# Designing a nanobody against an Elysia crispata protein

The target is an integrase zinc-binding domain-containing protein from Elysia crispata, possibly just one domain of it: MPVSAADIAAETKKDPTLAGVLQFTQNGWPSYVDEENLKPYFQRKEELTVESGVLQWGLRVIIPQKFRQRMLQELYENHQGMNKTKAIARSYVYWPNLDRDIETYGKRM

The starting binder is this nanobody: QVQLQESGGGLVQAGGSLRLSCAASGSLSDYILMGWYRQAPGKEREFVATIQKFGLTKYADSVKGRFTISRDNAKNTVYLQMNSLKPEDTAVYYCAVARVTRSPSDEDMDYWGQGTQVTVSS

Predicted starting complex, target first:
Amino acid sequence: MPVSAADIAAETKKDPTLAGVLQFTQNGWPSYVDEENLKPYFQRKEELTVESGVLQWGLRVIIPQKFRQRMLQELYENHQGMNKTKAIARSYVYWPNLDRDIETYGKRM
Amino acid sequence: QVQLQESGGGLVQAGGSLRLSCAASGSLSDYILMGWYRQAPGKEREFVATIQKFGLTKYADSVKGRFTISRDNAKNTVYLQMNSLKPEDTAVYYCAVARVTRSPSDEDMDYWGQGTQVTVSS
């Protein structure tokens, strides 16, 4: 079943990293973050938005950890090559190391 | 090339409702963003609403709470449900799409419909 914006919103509030990113984006970021998992989002903080409980980086929807494998499966179902899959994913989704995850998934196929 | 056909415009009294439709030639799965824009006489075209590939929506402040954008992939169609219409909503409404792209230089992928007139009388 395709992942929906509602599914993403509900999971974002539960995701150990993204719950914090959501709170900081809505309420303000500290001047520094120590936690490695937060650093990619901190670096992009001026470009993060929240819409209906879903985090975005620009136009790209930030995908909670729980849905990343399903997302990778969906991305590969309609595309034949790794480079095309990366290009399509970059146009509308984001998570740290997205490209690496696409590569890893493609090699298992 | 993509062709977009709007329908559903017309004349309606203030407080009334209309539903606009935008039928696309070709699959909507190739587009990351579909939306509605409007242009009143003598004004610049303005953003109304967009729907993203996952179903995420965004609205102009002036229409938030009154308008709802949706899409039906089986019918290859995007809708704009307009409720509680006001005279200031009077405009030509245009459907537009943005392609799935890896690069900002793919700007020629923004396609526009011909527009449908919406007139809200007081």

Residues are numbered sequentially along each chain, not by an antibody scheme. Every structure and binding outcome here is a prediction, with no experimental measurement behind it.

The site is largely hydrophobic. At the start, the binder's Phe54, in CDR2, lies among target Ile8, Val61, Ile63, Met71, Tyr92 and Val93, and makes a backbone hydrogen bond with target Ala5. Binder Leu56 rests against target Ala5 and Val54, while binder Ile32 and Lys53 meet target Tyr92. Each candidate is built on and compared with the reference, the best design so far.

## CDR2 and its neighbours

The first candidate changes the binder's leucine 56 to glutamate, and it is predicted to bind worse. Leucine covers target Ala5 and Val54, whereas the variant cannot be placed reliably. A charged carboxylate is probably a poor partner for those nonpolar side chains.

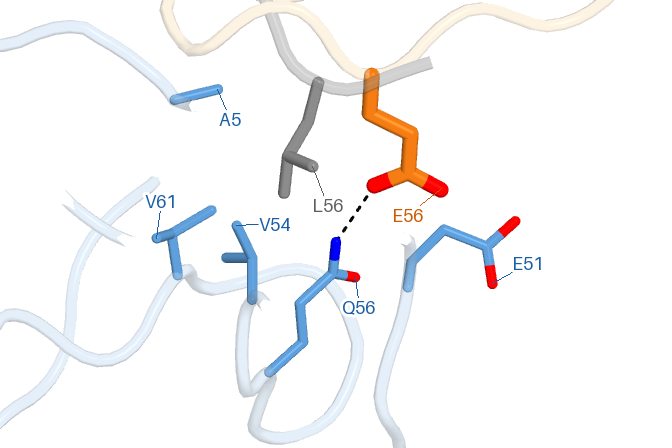
Leucine 56 to glutamate near target Ala5, Glu51 and Val54, with the old side chain gray, the new one orange and target residues blue. Dashes in these pictures mark polar contacts in a single prediction; the text counts only contacts that most of the models share.

Leucine 56 to histidine, together with arginine 102 to tryptophan, underperforms in silico. The binding mode becomes uncertain. Arg102, in CDR3, has no stable contact to lose, so replacing leucine with a more polar ring is the likelier cause, though the pair cannot prove it.

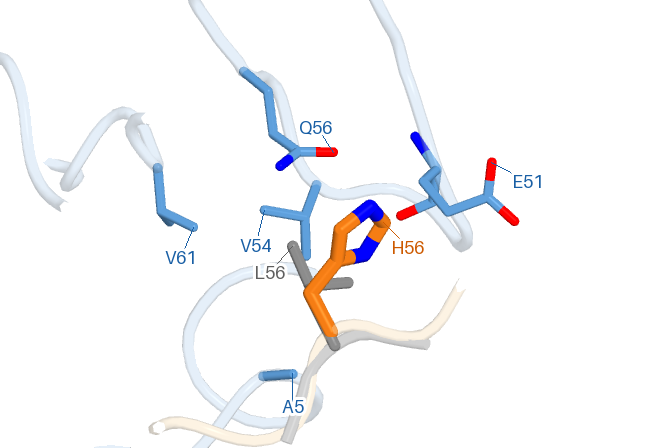
Leucine 56 to histidine, overlaid on the earlier pose, near target Ala5, Val54 and Val61.

With isoleucine 32 to asparagine and phenylalanine 54 to tyrosine, computed binding goes down. Both original residues touch target Tyr92, and no dependable complex emerges without them. Each substitution brings a polar group to a greasy surface, so either could be responsible.

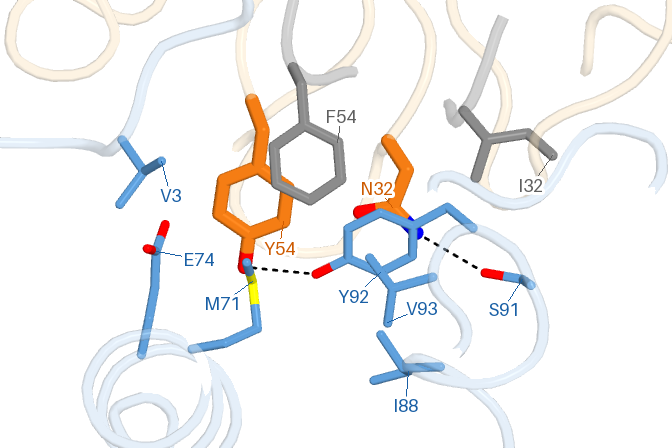
Isoleucine 32 to asparagine and phenylalanine 54 to tyrosine, with target Met71, Ile88 and Tyr92.

Glycine 55 to tyrosine ranks worse. The glycine only grazes target Ala5, and the variant's position is unresolved. The loop may need glycine's backbone freedom, or may lack room for a ring.

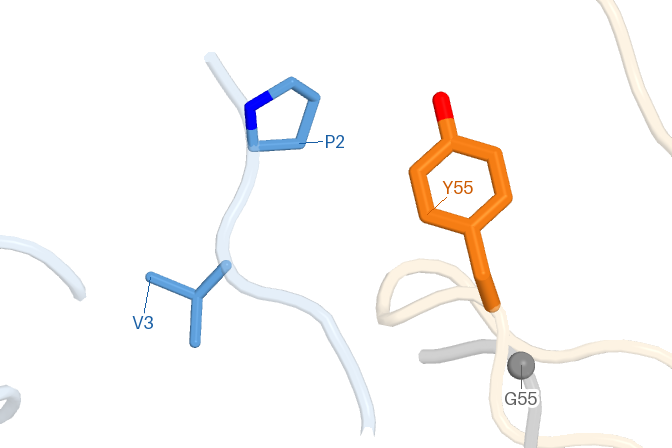
Glycine 55 to tyrosine beside target Pro2 and Val3.

Pairing leucine 56 to phenylalanine with arginine 102 to tyrosine lowers predicted binding. Again there is no trustworthy placement. Phenylalanine is nonpolar, so if position 56 is the cause, shape probably matters alongside hydrophobicity at target Ala5 and Val54.

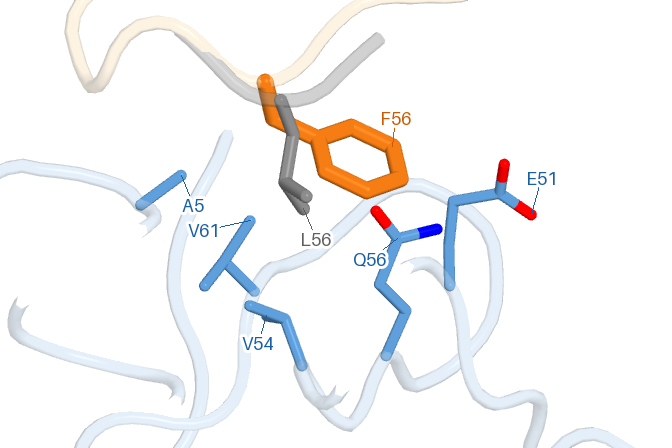
Leucine 56 to phenylalanine near target Ala5, Val54 and Val61.

Isoleucine 32 to leucine ranks about the same. Both isomers lean on target Tyr92, suggesting that this CDR1 contact tolerates a change in branching. The reference keeps isoleucine.

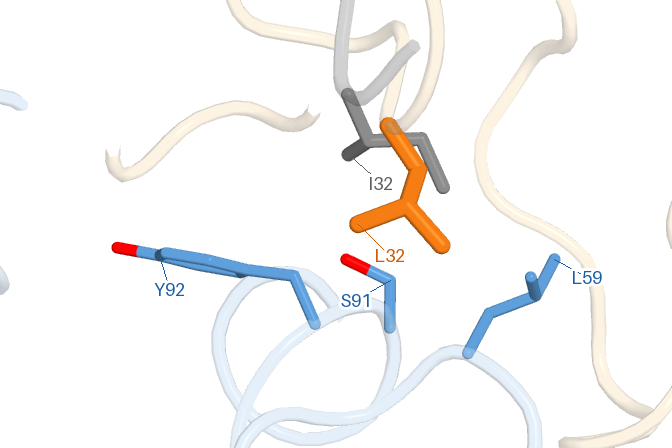
Isoleucine 32 to leucine with target Leu59, Ser91 and Tyr92.

## Around the target's Tyr92

Phenylalanine 54 to methionine, combined with threonine 101 to isoleucine, outperforms the reference in silico. Methionine keeps the backbone bond to target Ala5 and the contacts with Val61, Ile63 and Tyr92, adding Ser4 but giving up Ile8, Met71 and Val93. Where Thr101 merely brushes target Ser91, isoleucine settles against target Leu59 and Tyr92. Binder Ile32 also reaches target Ile88, while binder Lys53 leaves Tyr92.

A flexible methionine may fit the pocket more easily, and isoleucine adds nonpolar surface to CDR3, but their contributions cannot be separated. Both enter the reference.

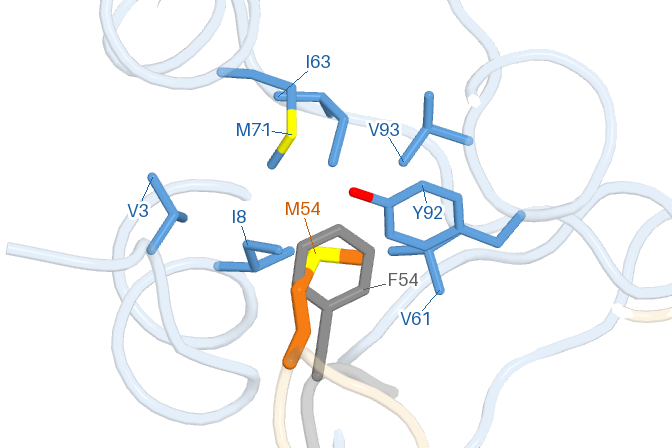
Phenylalanine 54 to methionine among target Val61, Ile63, Met71 and Tyr92.

Isoleucine 32 to arginine is predicted to bind far worse. Isoleucine now spans target Ile88 and Tyr92, and arginine leaves the docking in doubt. Since leucine was tolerated earlier, the added length and charge are plausible causes.

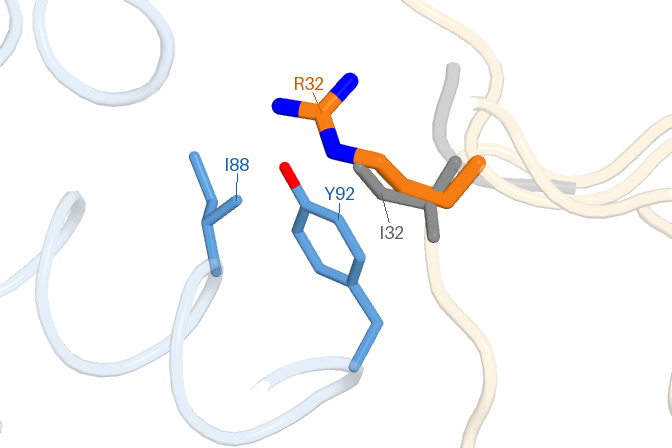
Isoleucine 32 to arginine beside target Ile88 and Tyr92.

Serine 103 to asparagine leaves computed binding essentially unchanged. Serine skims target Leu59, and asparagine finds no lasting partner. The binder shifts: its Lys53, Met54 and Leu56 gain target Tyr92, Val3 and Glu51 respectively, while its Ile32 loses Ile88 and its Leu56 loses Ala5. These exchanges seem to cancel, and serine stays.

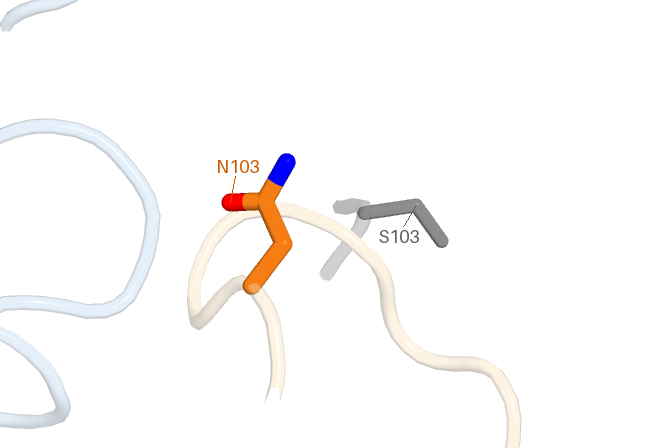
Serine 103 to asparagine, with the old binder overlaid on the new pose and no target residue close enough to draw.

## CDR2 beside the target's Val61

Glutamine 52 to phenylalanine ranks far worse. Glutamine makes only glancing contact with target Val61 and Tyr92, yet replacing it leaves no convincing complex. A light contact need not mean spare room, and a rigid ring may crowd the loop.

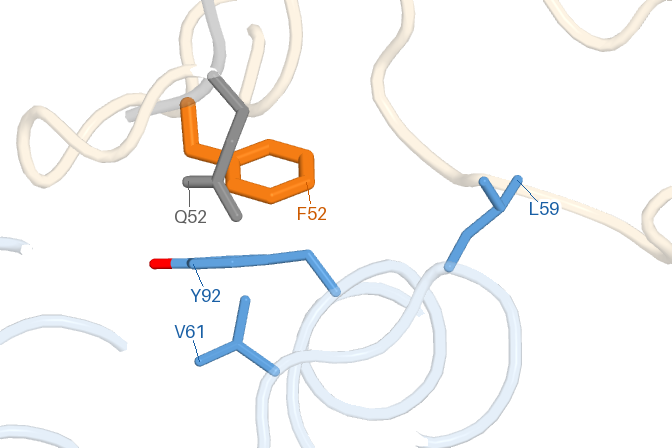
Glutamine 52 to phenylalanine near target Leu59, Val61 and Tyr92.

When glutamine 52 to histidine accompanies leucine 56 to phenylalanine, computed binding drops sharply. In the reference, Gln52 borders target Val61 and Leu56 covers target Ala5, Val54 and Val61. The variant has no well-defined position. Rings may fit poorly at either place, but this pair cannot say which matters more.

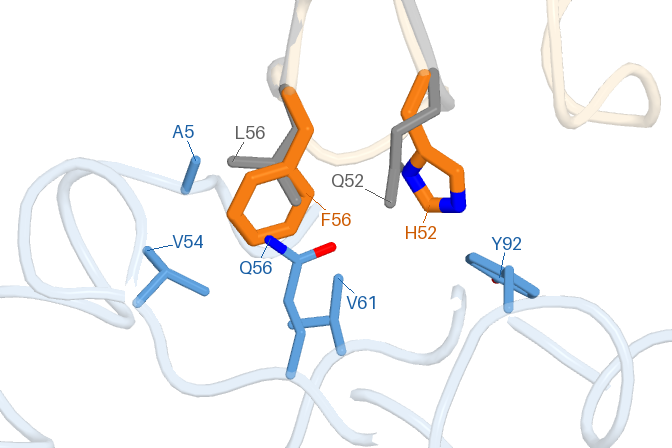
Glutamine 52 to histidine and leucine 56 to phenylalanine, overlaid on the earlier pose, near target Val54, Val61 and Tyr92.

Leucine 56 to glutamate, now on the Met54 and Ile101 background, underperforms by a wide margin in silico. Leucine's contacts with target Ala5, Val54 and Val61 give way to an uncertain arrangement, again suggesting that this patch disfavors a negative charge.

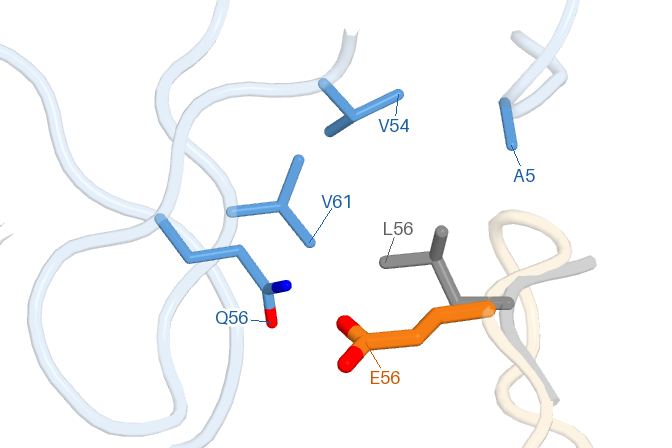
Leucine 56 to glutamate, overlaid on the earlier pose, near target Ala5, Val54 and Val61.

## CDR3 and the hydrophobic pocket

Valine 100 to leucine is predicted to bind far better. Both side chains touch Ile88 and Ser91 on a target helix, but binder Ile101 now hydrogen-bonds through its backbone to Ser91. Binder Leu56 loses target Val54. The longer leucine may seat CDR3 in a way that allows the new bond, and it joins the reference.

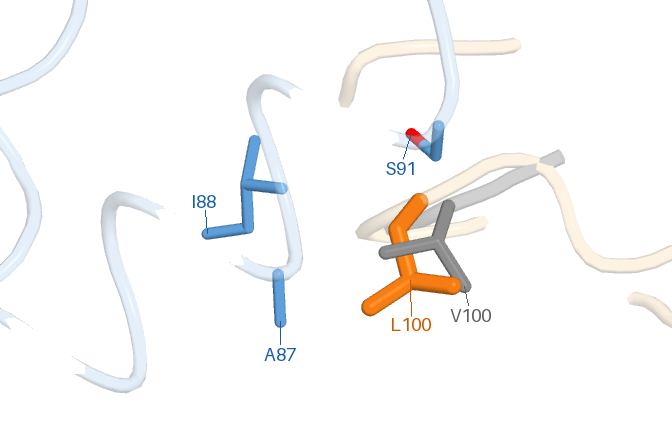
Valine 100 to leucine against target Ala87, Ile88 and Ser91.

Proline 104 to leucine sends computed binding up substantially. Either residue contacts target Leu59, so the visible gains lie elsewhere. Binder Lys58 forms a salt bridge with target Glu51 and a hydrogen bond with target Gln56, and binder Ile101 presses against target Ser91. Removing proline's backbone constraint may let the interface settle while preserving a nonpolar contact. Leu104 is carried forward.

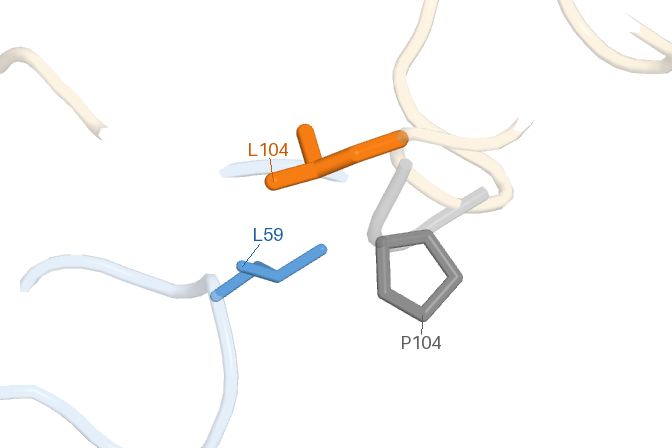
Proline 104 to leucine beside target Leu59.

Methionine 54 to tyrosine ranks much worse. Tyrosine keeps the backbone bond to target Ala5, contacts Met71 and Tyr92 as methionine does in this reference, and adds a hydrogen bond to Glu74. However, it loses target Val61 and Ile63, and binder Leu100 loses target Ala87. Phenylalanine reached Val61 and Ile63 at the start, so the hydroxyl may be drawing the ring away from them, at a cost the new bond does not repay.

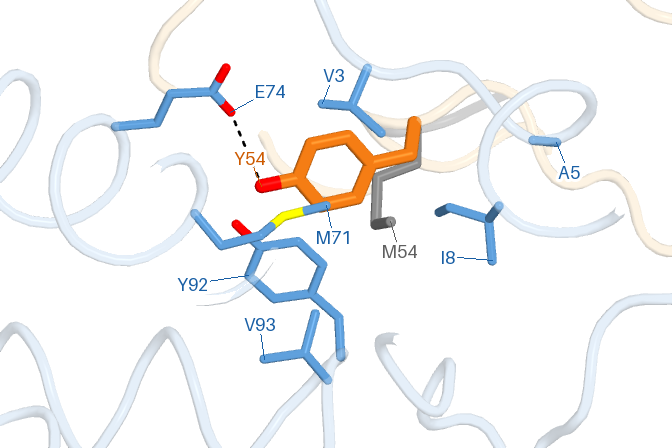
Methionine 54 to tyrosine with target Ala5, Met71, Glu74 and Tyr92.

Isoleucine 101 to alanine, along with leucine 104 to asparagine, is predicted to bind much worse. Alanine only brushes target Leu59 and Ser91, lacking isoleucine's backbone bond to Ser91 and its contact with Tyr92. Asparagine does not hold target Leu59. Binder Lys53 regains Tyr92, but binder Lys58 loses its bond to target Gln56 and binder Leu100 loses Ala87. Lost nonpolar surface is a likely cause, though neither substitution is isolated.

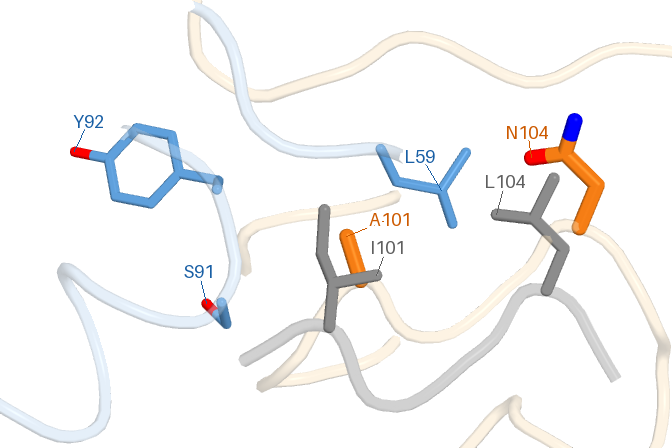
Isoleucine 101 to alanine and leucine 104 to asparagine near target Leu59, Ser91 and Tyr92.

## The resulting interface

The best design overall carries Met54, Leu100, Ile101 and Leu104. It is predicted to bind far better than the start, with a confidently modelled interface: QVQLQESGGGLVQAGGSLRLSCAASGSLSDYILMGWYRQAPGKEREFVATIQKMGLTKYADSVKGRFTISRDNAKNTVYLQMNSLKPEDTAVYYCAVARLIRSLSDEDMDYWGQGTQVTVSS

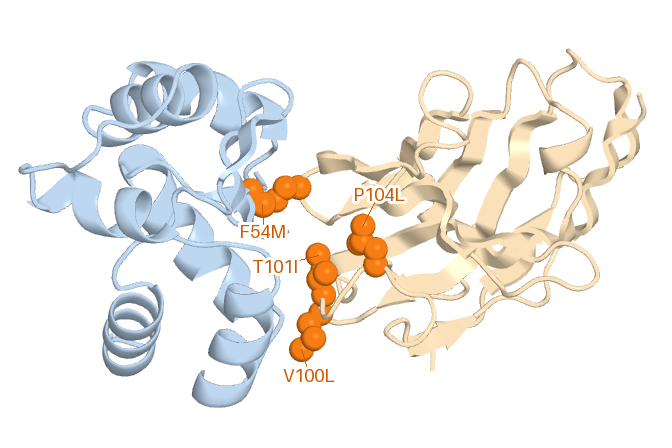
The final complex, with the target pale blue, the binder pale orange and side chains that differ from the start as orange spheres.

## What this target wants

The predictions favor aliphatic side chains around target Tyr92. Binder position 32 suits isoleucine or leucine. Position 54 suits methionine, which lies against target Val61, Ile63, Met71 and Tyr92 while its backbone bonds to Ala5.

In CDR3, they favor Leu100 against target Ala87 and Ser91, Ile101 against Ser91 and Tyr92, and Leu104 against Leu59. The two leucines have the clearest support, since each was introduced alone. On the polar side, binder Lys58 complements target Glu51 and Gln56, although it was never varied.

The predictions also favor keeping the binder's Gln52, Gly55 and Leu56, the last of which ends up against target Gln56. They argue against rings at 52 or 55, arginine at 32, tyrosine at 54 and glutamate at 56. With less certainty, because the evidence comes from paired substitutions, they discourage rings at 56 and small or polar replacements at 101 and 104.